The target is a CBS domain-containing protein from Ferrimonas, and the binder is a nanobody whose residues are numbered sequentially along the chain shown.

Target sequence: MTRFQKVADYMHPPKVVLAPTQTITDALAIMQQSQAGWAPVVDSRNQLVGVLTEHDLLIDLWCCDYRPSMDLTVQELMQQQVVALSPRDLIRDLAEQICIDVEQVYPTSVMGRATALCSLSLKERVRQSKPAKPHQYPVVENGQLVGTMSRHDLLRALSPLYGESVAKAS
Starting nanobody: QVQLQESGGGLVQPGGSLRLSCAASGTISSNSYLGWYRQAPGKERELVASILLDIYINYAESVEGRFTISRDNVKNTLYLQMNSLKPEDTAMYYCRDYTDGSWGQGTQVTVSS

A model of the two together, with the target as the first chain:
């Protein structure tokens, strides 16, 4: 059962989706209305071009001393380097891809990382810091947004494994 | 520049239905991000429904299941079908084109017995 389960079997239709030219004010209205802390961004051909998160918005507020520009657009604040899933990805192969931070498990160097960061201003270091691995991922096929999947969805798909050795005698 | 004109508002009893239209004088492409907002007396304008690429549709929680947003690209028109209307739906309704931030003039919806 779980051997052949795919992302497509557990993904959800995208709900909150934004356009890159949309103002942050309009994007916030949509995100807050849906209580969404994360939204994929698509272009006019439904191609995934980024993700906007609460993290991006809070960092921008801190960086502008809580006086943000009301003319900012989604494309100016969104994350453009986005890890996306395929509908054909197997559920059981995803743990390393989306849950394990390789840098924390196999660090290249504590001293080397610290040295590189010392040359930047505090605000530059904050903007360049990588957030923890995301809790939600866009699902794309041929670059087009076709769904979303969360760590909760992954656990839901894998949760029968915690019960399988107990449940079956036959 | 897109100029927007709402119509279809009116007085209706609770439980009734109305269909709002928003006609555009310019071209509304299938790629436009469009929305309906409303503003009740003494309140701020709030988002009711939005549509992107004719695919991504969002509703305010207060109207989900009762309102339906749609558009007709041939007629260059955005619609809001409002069913099971309640007195709290009473407001001036506006359409908005997010691409250039255009607003319509508004159409009044009043729900009272």

Every structure here is a computed model, and every verdict on binding comes from scoring those models, not from a measurement.

## Design 1: L52S

The first substitution is in CDR2, the second of the nanobody's three binding loops. In the starting model, the binder's L52 rests against V17 and L18 of the target, two greasy residues in a loop. L52S puts a small, polar serine there.

This design is predicted to impair binding severely, so the starting sequence stays as the template. The model no longer settles on a trustworthy placement of the nanobody, which leaves no new contacts to read. A likely reason is that serine offers too little hydrophobic surface to cover V17 and L18.

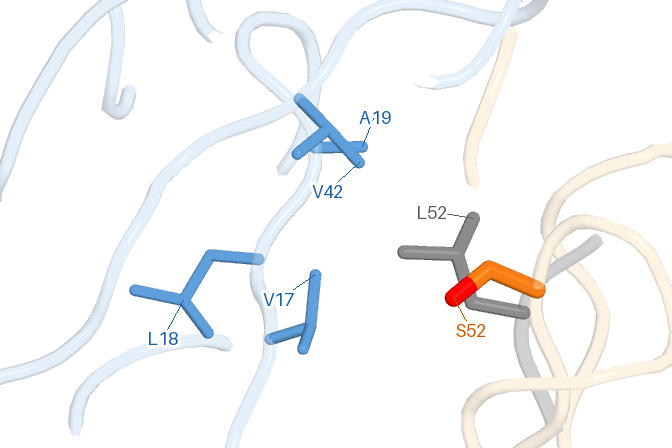
L52S, with the old side chain in gray, the new one in orange and target residues V17, L18, A19 and V42 in blue. Throughout, dashed lines are the polar contacts of just the one model drawn; the description keeps to bonds found in a majority of the models.

## Design 2: L53A

We move one residue along CDR2. The binder's L53 packs against the target's S44 and N46. L53A keeps the position nonpolar but cuts the side chain down to a single methyl group.

By the model, this design is much less likely to bind, and the template does not change. Again the predicted complex is too uncertain to give contacts for the new residue. Alanine is probably too short to fill the space that leucine occupies beside S44 and N46.

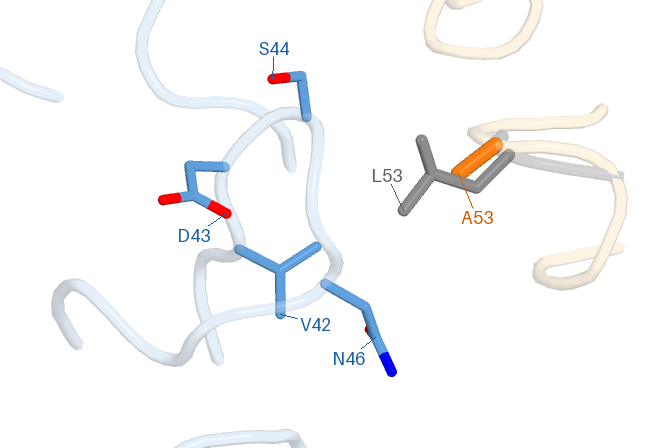
L53A, laid onto the earlier design's pose, with target residues V42, D43, S44 and N46.

## Design 3: Y59H

Now the far end of CDR2. In the template, the binder's Y59 only grazes Q33, a helix residue of the target. Y59H trades the phenol ring for a smaller, more polar imidazole.

The substitution is predicted to improve binding, and Y59H becomes the template. H59 now forms a hydrogen bond to Q33 through its own backbone, not its side chain. There are changes further away too. The side chain of the binder's Y33 gains a hydrogen bond to the backbone of V42 and packs on D43 and S44, while N31 loses its contact with S44 and L52 its contact with V17. The gain may come from this overall resettling, but the contacts don't prove it.

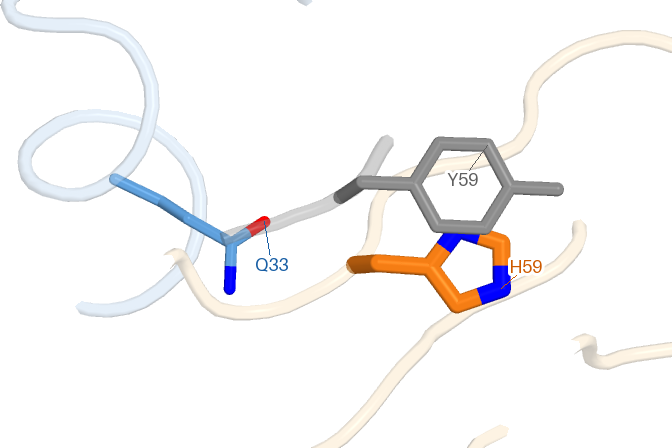
Y59H, with target residue Q33.

## Design 4: L53W

Back to L53, still packed on S44 and N46. Alanine made this side chain smaller; L53W makes it much larger, with a bulky double ring.

The model expects a large loss of binding, so the template stays put. No reliable arrangement emerges for W53. Tryptophan is probably too big for a space that leucine fills. Taken with L53A, this suggests that size matters here in both directions.

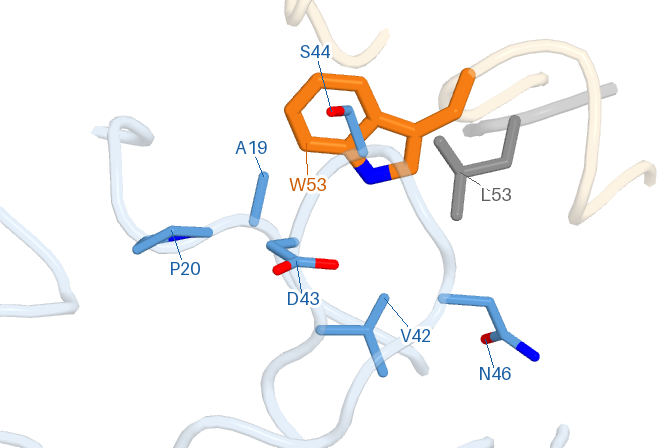
L53W, with target residues A19, P20, V42, D43, S44 and N46.

## Design 5: Y98K

This one is in CDR3, the third binding loop. In the current template, Y98 packs on the target's Q22, and its backbone hydrogen-bonds to T21. Y98K replaces the aromatic ring with a long, flexible, positively charged chain. The target's acidic D26 is nearby, so a guess could go either way.

Y98K is predicted to diminish binding drastically, and the template is kept. The model gives no dependable pose, so we cannot say whether K98 would reach D26. The likeliest problem is the loss of a hydrophobic side chain at this position, which the nearby acid does not make up for.

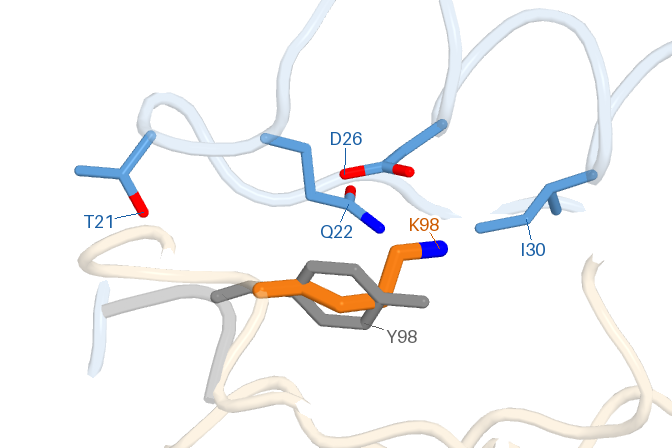
Y98K, laid onto the earlier design's pose, with target residues T21, Q22, D26 and I30.

## Design 6: L52F

We return to position 52, where L52 now packs on the target's L18 and A19. L52F keeps the side chain hydrophobic but makes it larger and aromatic.

By the model, this design is more likely to bind, and it becomes the template. F52 packs on V17, A19 and V42. Y33 shifts as well: its side chain now hydrogen-bonds to the backbone of V17 and packs on L18 and Q22, giving up its contacts with V42, D43 and S44. A plausible reason for the gain is that the larger ring covers more of this greasy patch, just where serine fails.

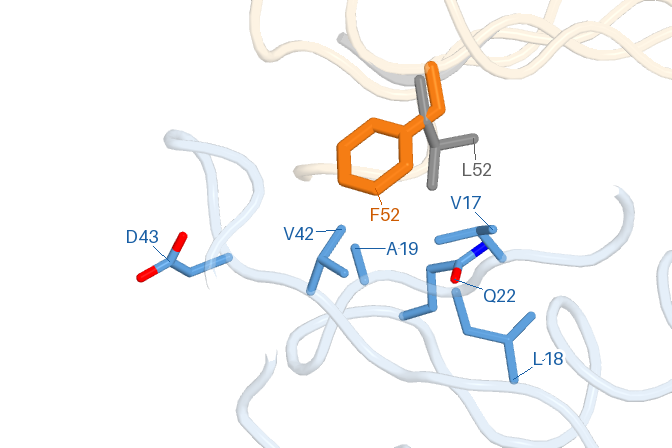
L52F, with target residues V17, L18, A19, Q22, V42 and D43.

## Design 7: I55G and Y56I

Two CDR2 substitutions arrive together. The binder's I55 has only marginal contact with N46. Its neighbor Y56 does much more, packing on P14, V17 and N46 and hydrogen-bonding to N46. I55G removes a side chain altogether, and Y56I swaps a polar-tipped ring for a plain aliphatic group.

The pair is predicted to impair binding badly, and the template stands. The model finds no convincing pose for either new residue. Y56 has more contacts to lose, so it is the natural suspect, but this design cannot separate the two effects.

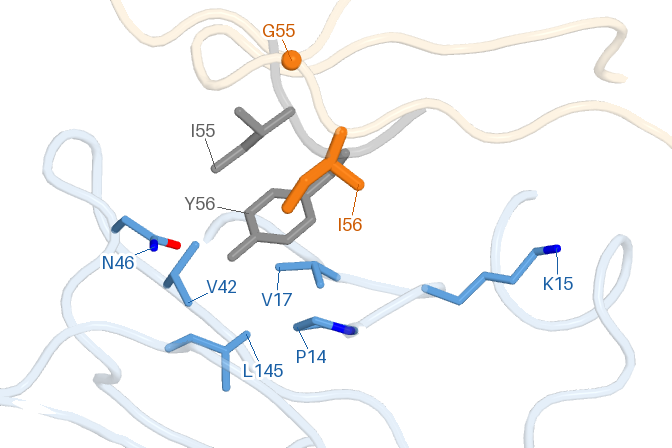
I55G and Y56I, laid onto the earlier design's pose, with target residues P14, K15, V17, V42, N46 and L145.

## Design 8: R96N

In CDR3, the binder's R96 forms a salt bridge with the target's D26, pairing a positive charge with a negative one. R96N keeps a polar side chain but removes the charge and shortens the reach.

The expected effect is a steep drop in binding, and the template is unchanged. This time the contacts can be read. N96 has only slight contact with D26, the salt bridge is gone, and Y33 no longer packs on A19. Losing the charge pairing is the simplest explanation.

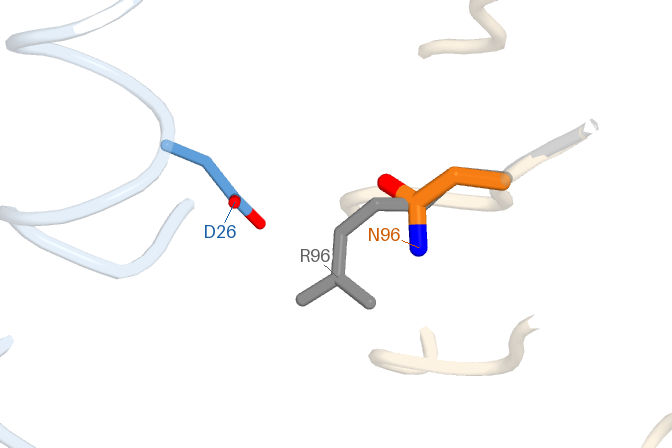
R96N, with target residue D26.

## Design 9: Y98F

Position 98 again. In the current template, Y98 packs on the target's Q22, D26 and I30. Y98F removes one hydroxyl group and leaves the ring in place.

This small substitution is predicted to boost binding, and the template now carries F98. The new residue packs on the same three residues, so the contact list alone does not explain the gain. One possibility is that the tyrosine's hydroxyl had no hydrogen-bonding partner on the target and was better left out of a packed spot.

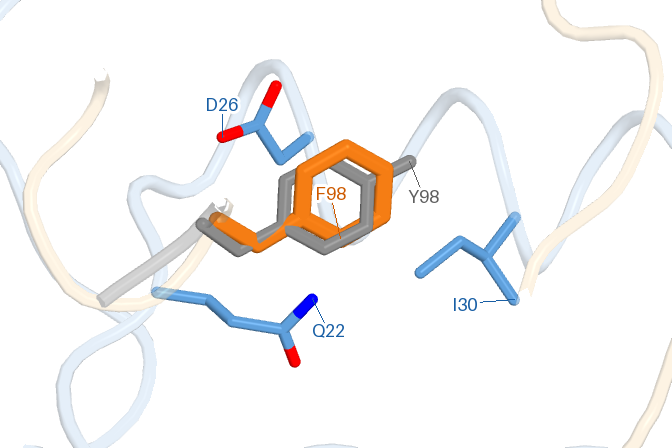
Y98F, with target residues Q22, D26 and I30.

## Design 10: F98L

What if the ring goes too? F98 packs on Q22, D26 and I30, and F98L keeps a hydrophobic side chain without the aromatic group.

The model sees essentially no difference in binding, so the template keeps F98. L98 packs only on D26, yet the loss of two contacts barely registers. Position 98 seems to accept either hydrophobic side chain, in contrast to the charged lysine.

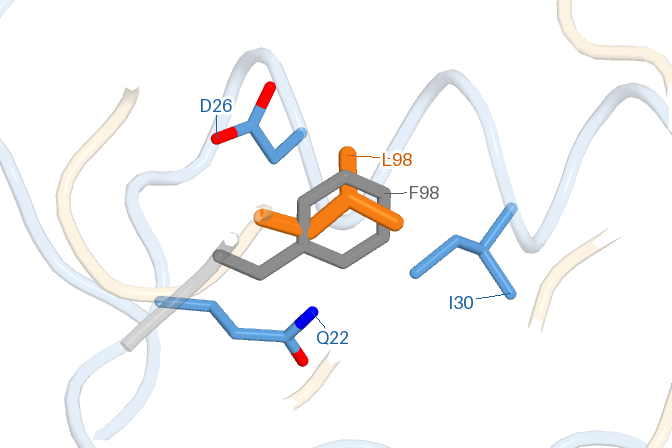
F98L, with target residues Q22, D26 and I30.

## Design 11: Y56F

The hydroxyl comes off a tyrosine once more, this time in CDR2. Y56 packs on P14, V17 and N46 and hydrogen-bonds to N46. Y56F keeps the ring and gives up the polar tip. Does it behave like Y98F?

It does not: Y56F is less likely to bind, by the model, and the template holds. F56 still packs on P14, V17 and N46, but the hydrogen bond to N46 is missing. That bond is the one listed difference, and so the probable cause.

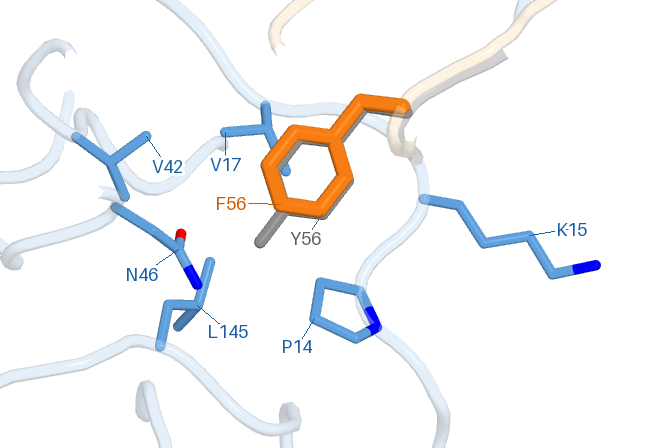
Y56F, with target residues P14, K15, V17, V42, N46 and L145.

## Design 12: H59Q

H59 in the current template makes only light contact with the target's Q33. H59Q exchanges the ring for an uncharged, flexible amide.

Predicted binding is practically level with the template, which stays as it is. Q59 touches Q33 just as lightly. A side chain with so little contact probably has little influence.

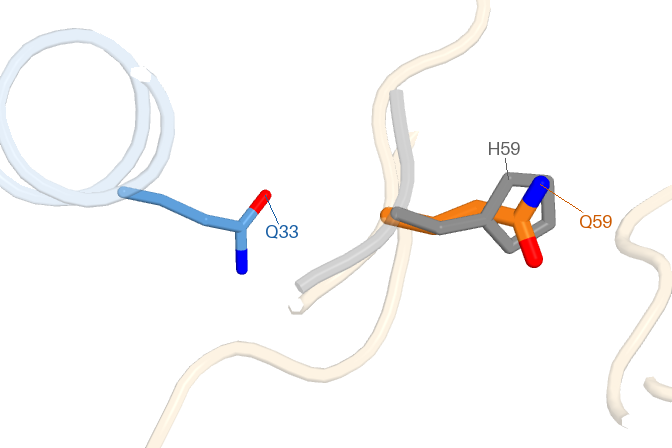
H59Q, with target residue Q33.

## Design 13: Y33D and L53Q

Here substitutions in two loops come together. In CDR1, the first binding loop, the side chain of Y33 hydrogen-bonds to the backbone of V17, and the residue packs on L18, A19, Q22 and I30. In CDR2, L53 packs on S44 and N46. Y33D brings in a negative charge, and L53Q a polar amide.

The combination is predicted to diminish binding heavily, and the template remains. Neither D33 nor Q53 gets a pose worth interpreting. Position 53 has already responded badly to alanine and tryptophan, so L53Q could account for much of this, but the charge at 33 may contribute, and the two are not tested apart.

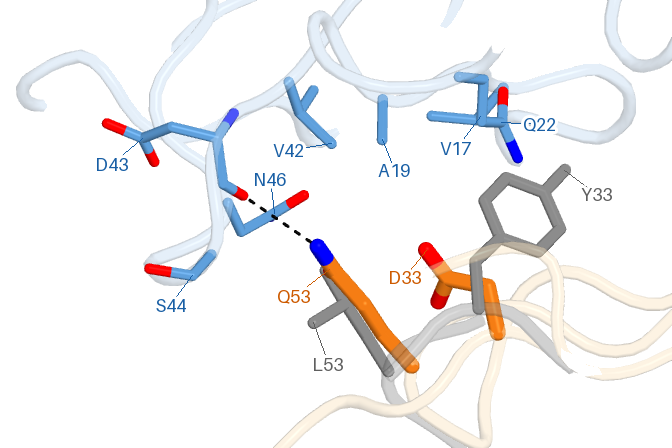
Y33D and L53Q, with target residues V17, A19, Q22, V42, D43, S44 and N46.

## Design 14: Y33S and H59Y

Another pair. Y33 has the same broad set of contacts as before, and H59 still only skims Q33. Y33S strips the large ring down to a small polar group, while H59Y restores the tyrosine of the starting sequence.

The pair is predicted to improve binding and becomes the template. S33 has only faint contact with A19 and Q22, and Y59 touches Q33 no more firmly than H59 did. Elsewhere, the binder's S50 now packs on I30, and the backbone of F98 hydrogen-bonds to the backbone of T23. Those gains may help, but the contacts do not clearly explain why losing so much of Y33 is tolerated, and neither substitution can claim the credit alone.

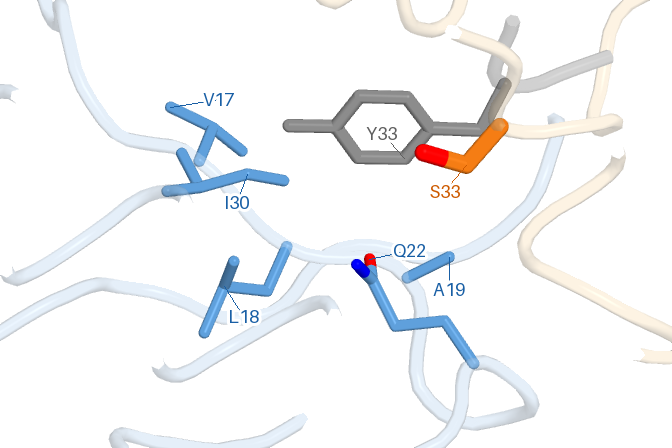
Y33S, with target residues V17, L18, A19, Q22 and I30.

## Design 15: Y56L

Y56 keeps its packing on P14, V17 and N46 and its hydrogen bond to N46. Y56L leaves a hydrophobic side chain but takes away both the ring and the hydroxyl.

Binding is expected to suffer greatly, and the template does not move. The model cannot place this complex with confidence. The loss looks larger than with Y56F, which suggests that the aromatic ring matters here as well as the hydroxyl.

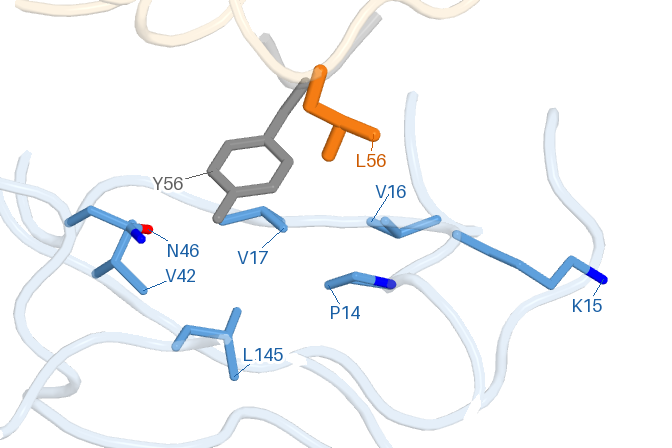
Y56L, with target residues P14, K15, V16, V17, V42, N46 and L145.

## Design 16: Y56K

The same tyrosine, with the same contacts, now becomes lysine. Y56K provides length and a polar end, but a positive charge in place of a ring.

This design is far less likely to bind, by the model, and the template stays. No credible pose comes out. A polar tip without the aromatic ring is apparently not enough.

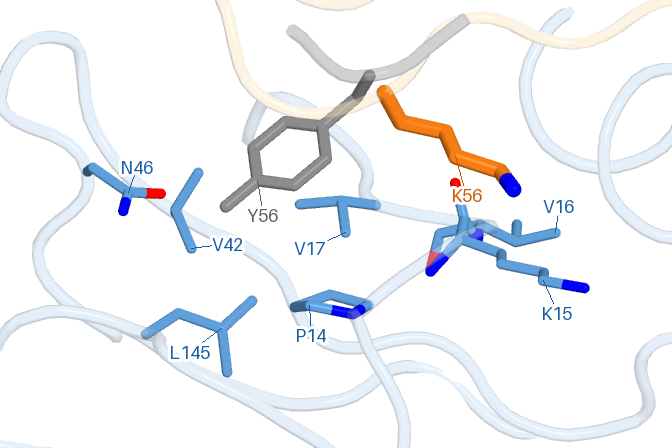
Y56K, laid onto the earlier design's pose, with target residues P14, K15, V16, V17, V42, N46 and L145.

## What this target wants from a binder

The best design overall is the one from Y33S and H59Y. It differs from the starting nanobody by Y33S, L52F and Y98F, and it is predicted to bind much better.

Final nanobody: QVQLQESGGGLVQPGGSLRLSCAASGTISSNSSLGWYRQAPGKERELVASIFLDIYINYAESVEGRFTISRDNVKNTLYLQMNSLKPEDTAMYYCRDFTDGSWGQGTQVTVSS

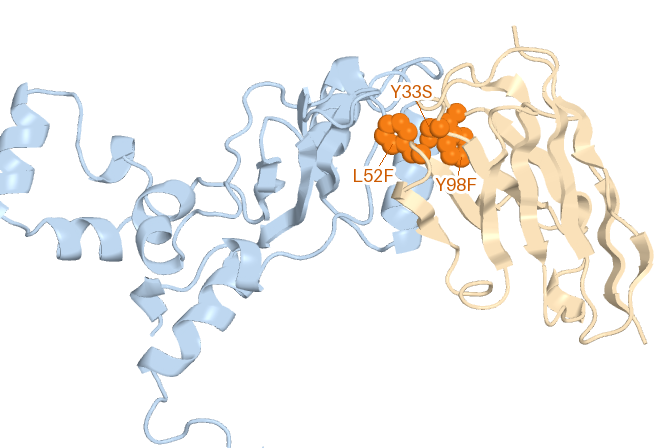
The whole final complex, with the target in pale blue, the binder in pale orange and the side chains that differ from the start as orange spheres.

The predictions favor a hydrophobic side chain at position 52, facing V17, L18, A19 and V42. Phenylalanine does better than leucine there, and serine fails. Next door, position 53 favors leucine against S44 and N46: alanine and tryptophan both fail, and glutamine fails in a pair.

Position 56 favors tyrosine, whose ring packs on P14, V17 and N46 and whose hydroxyl goes with a hydrogen bond to N46. Phenylalanine costs something, leucine and lysine cost far more, and isoleucine fails alongside I55G.

In CDR3, arginine at 96 pairs with the acidic D26, and asparagine is a poor substitute. Position 98 favors an uncharged, hydrophobic side chain near D26 and I30: phenylalanine edges out tyrosine, leucine does about as well as phenylalanine, and lysine is the one to avoid.

Positions 33 and 59 are less settled. Serine at 33 is accepted in a pair with H59Y, while aspartate appears only in a failing pair. At 59, tyrosine, histidine and glutamine all appear in workable designs, so it looks like a place with room to vary.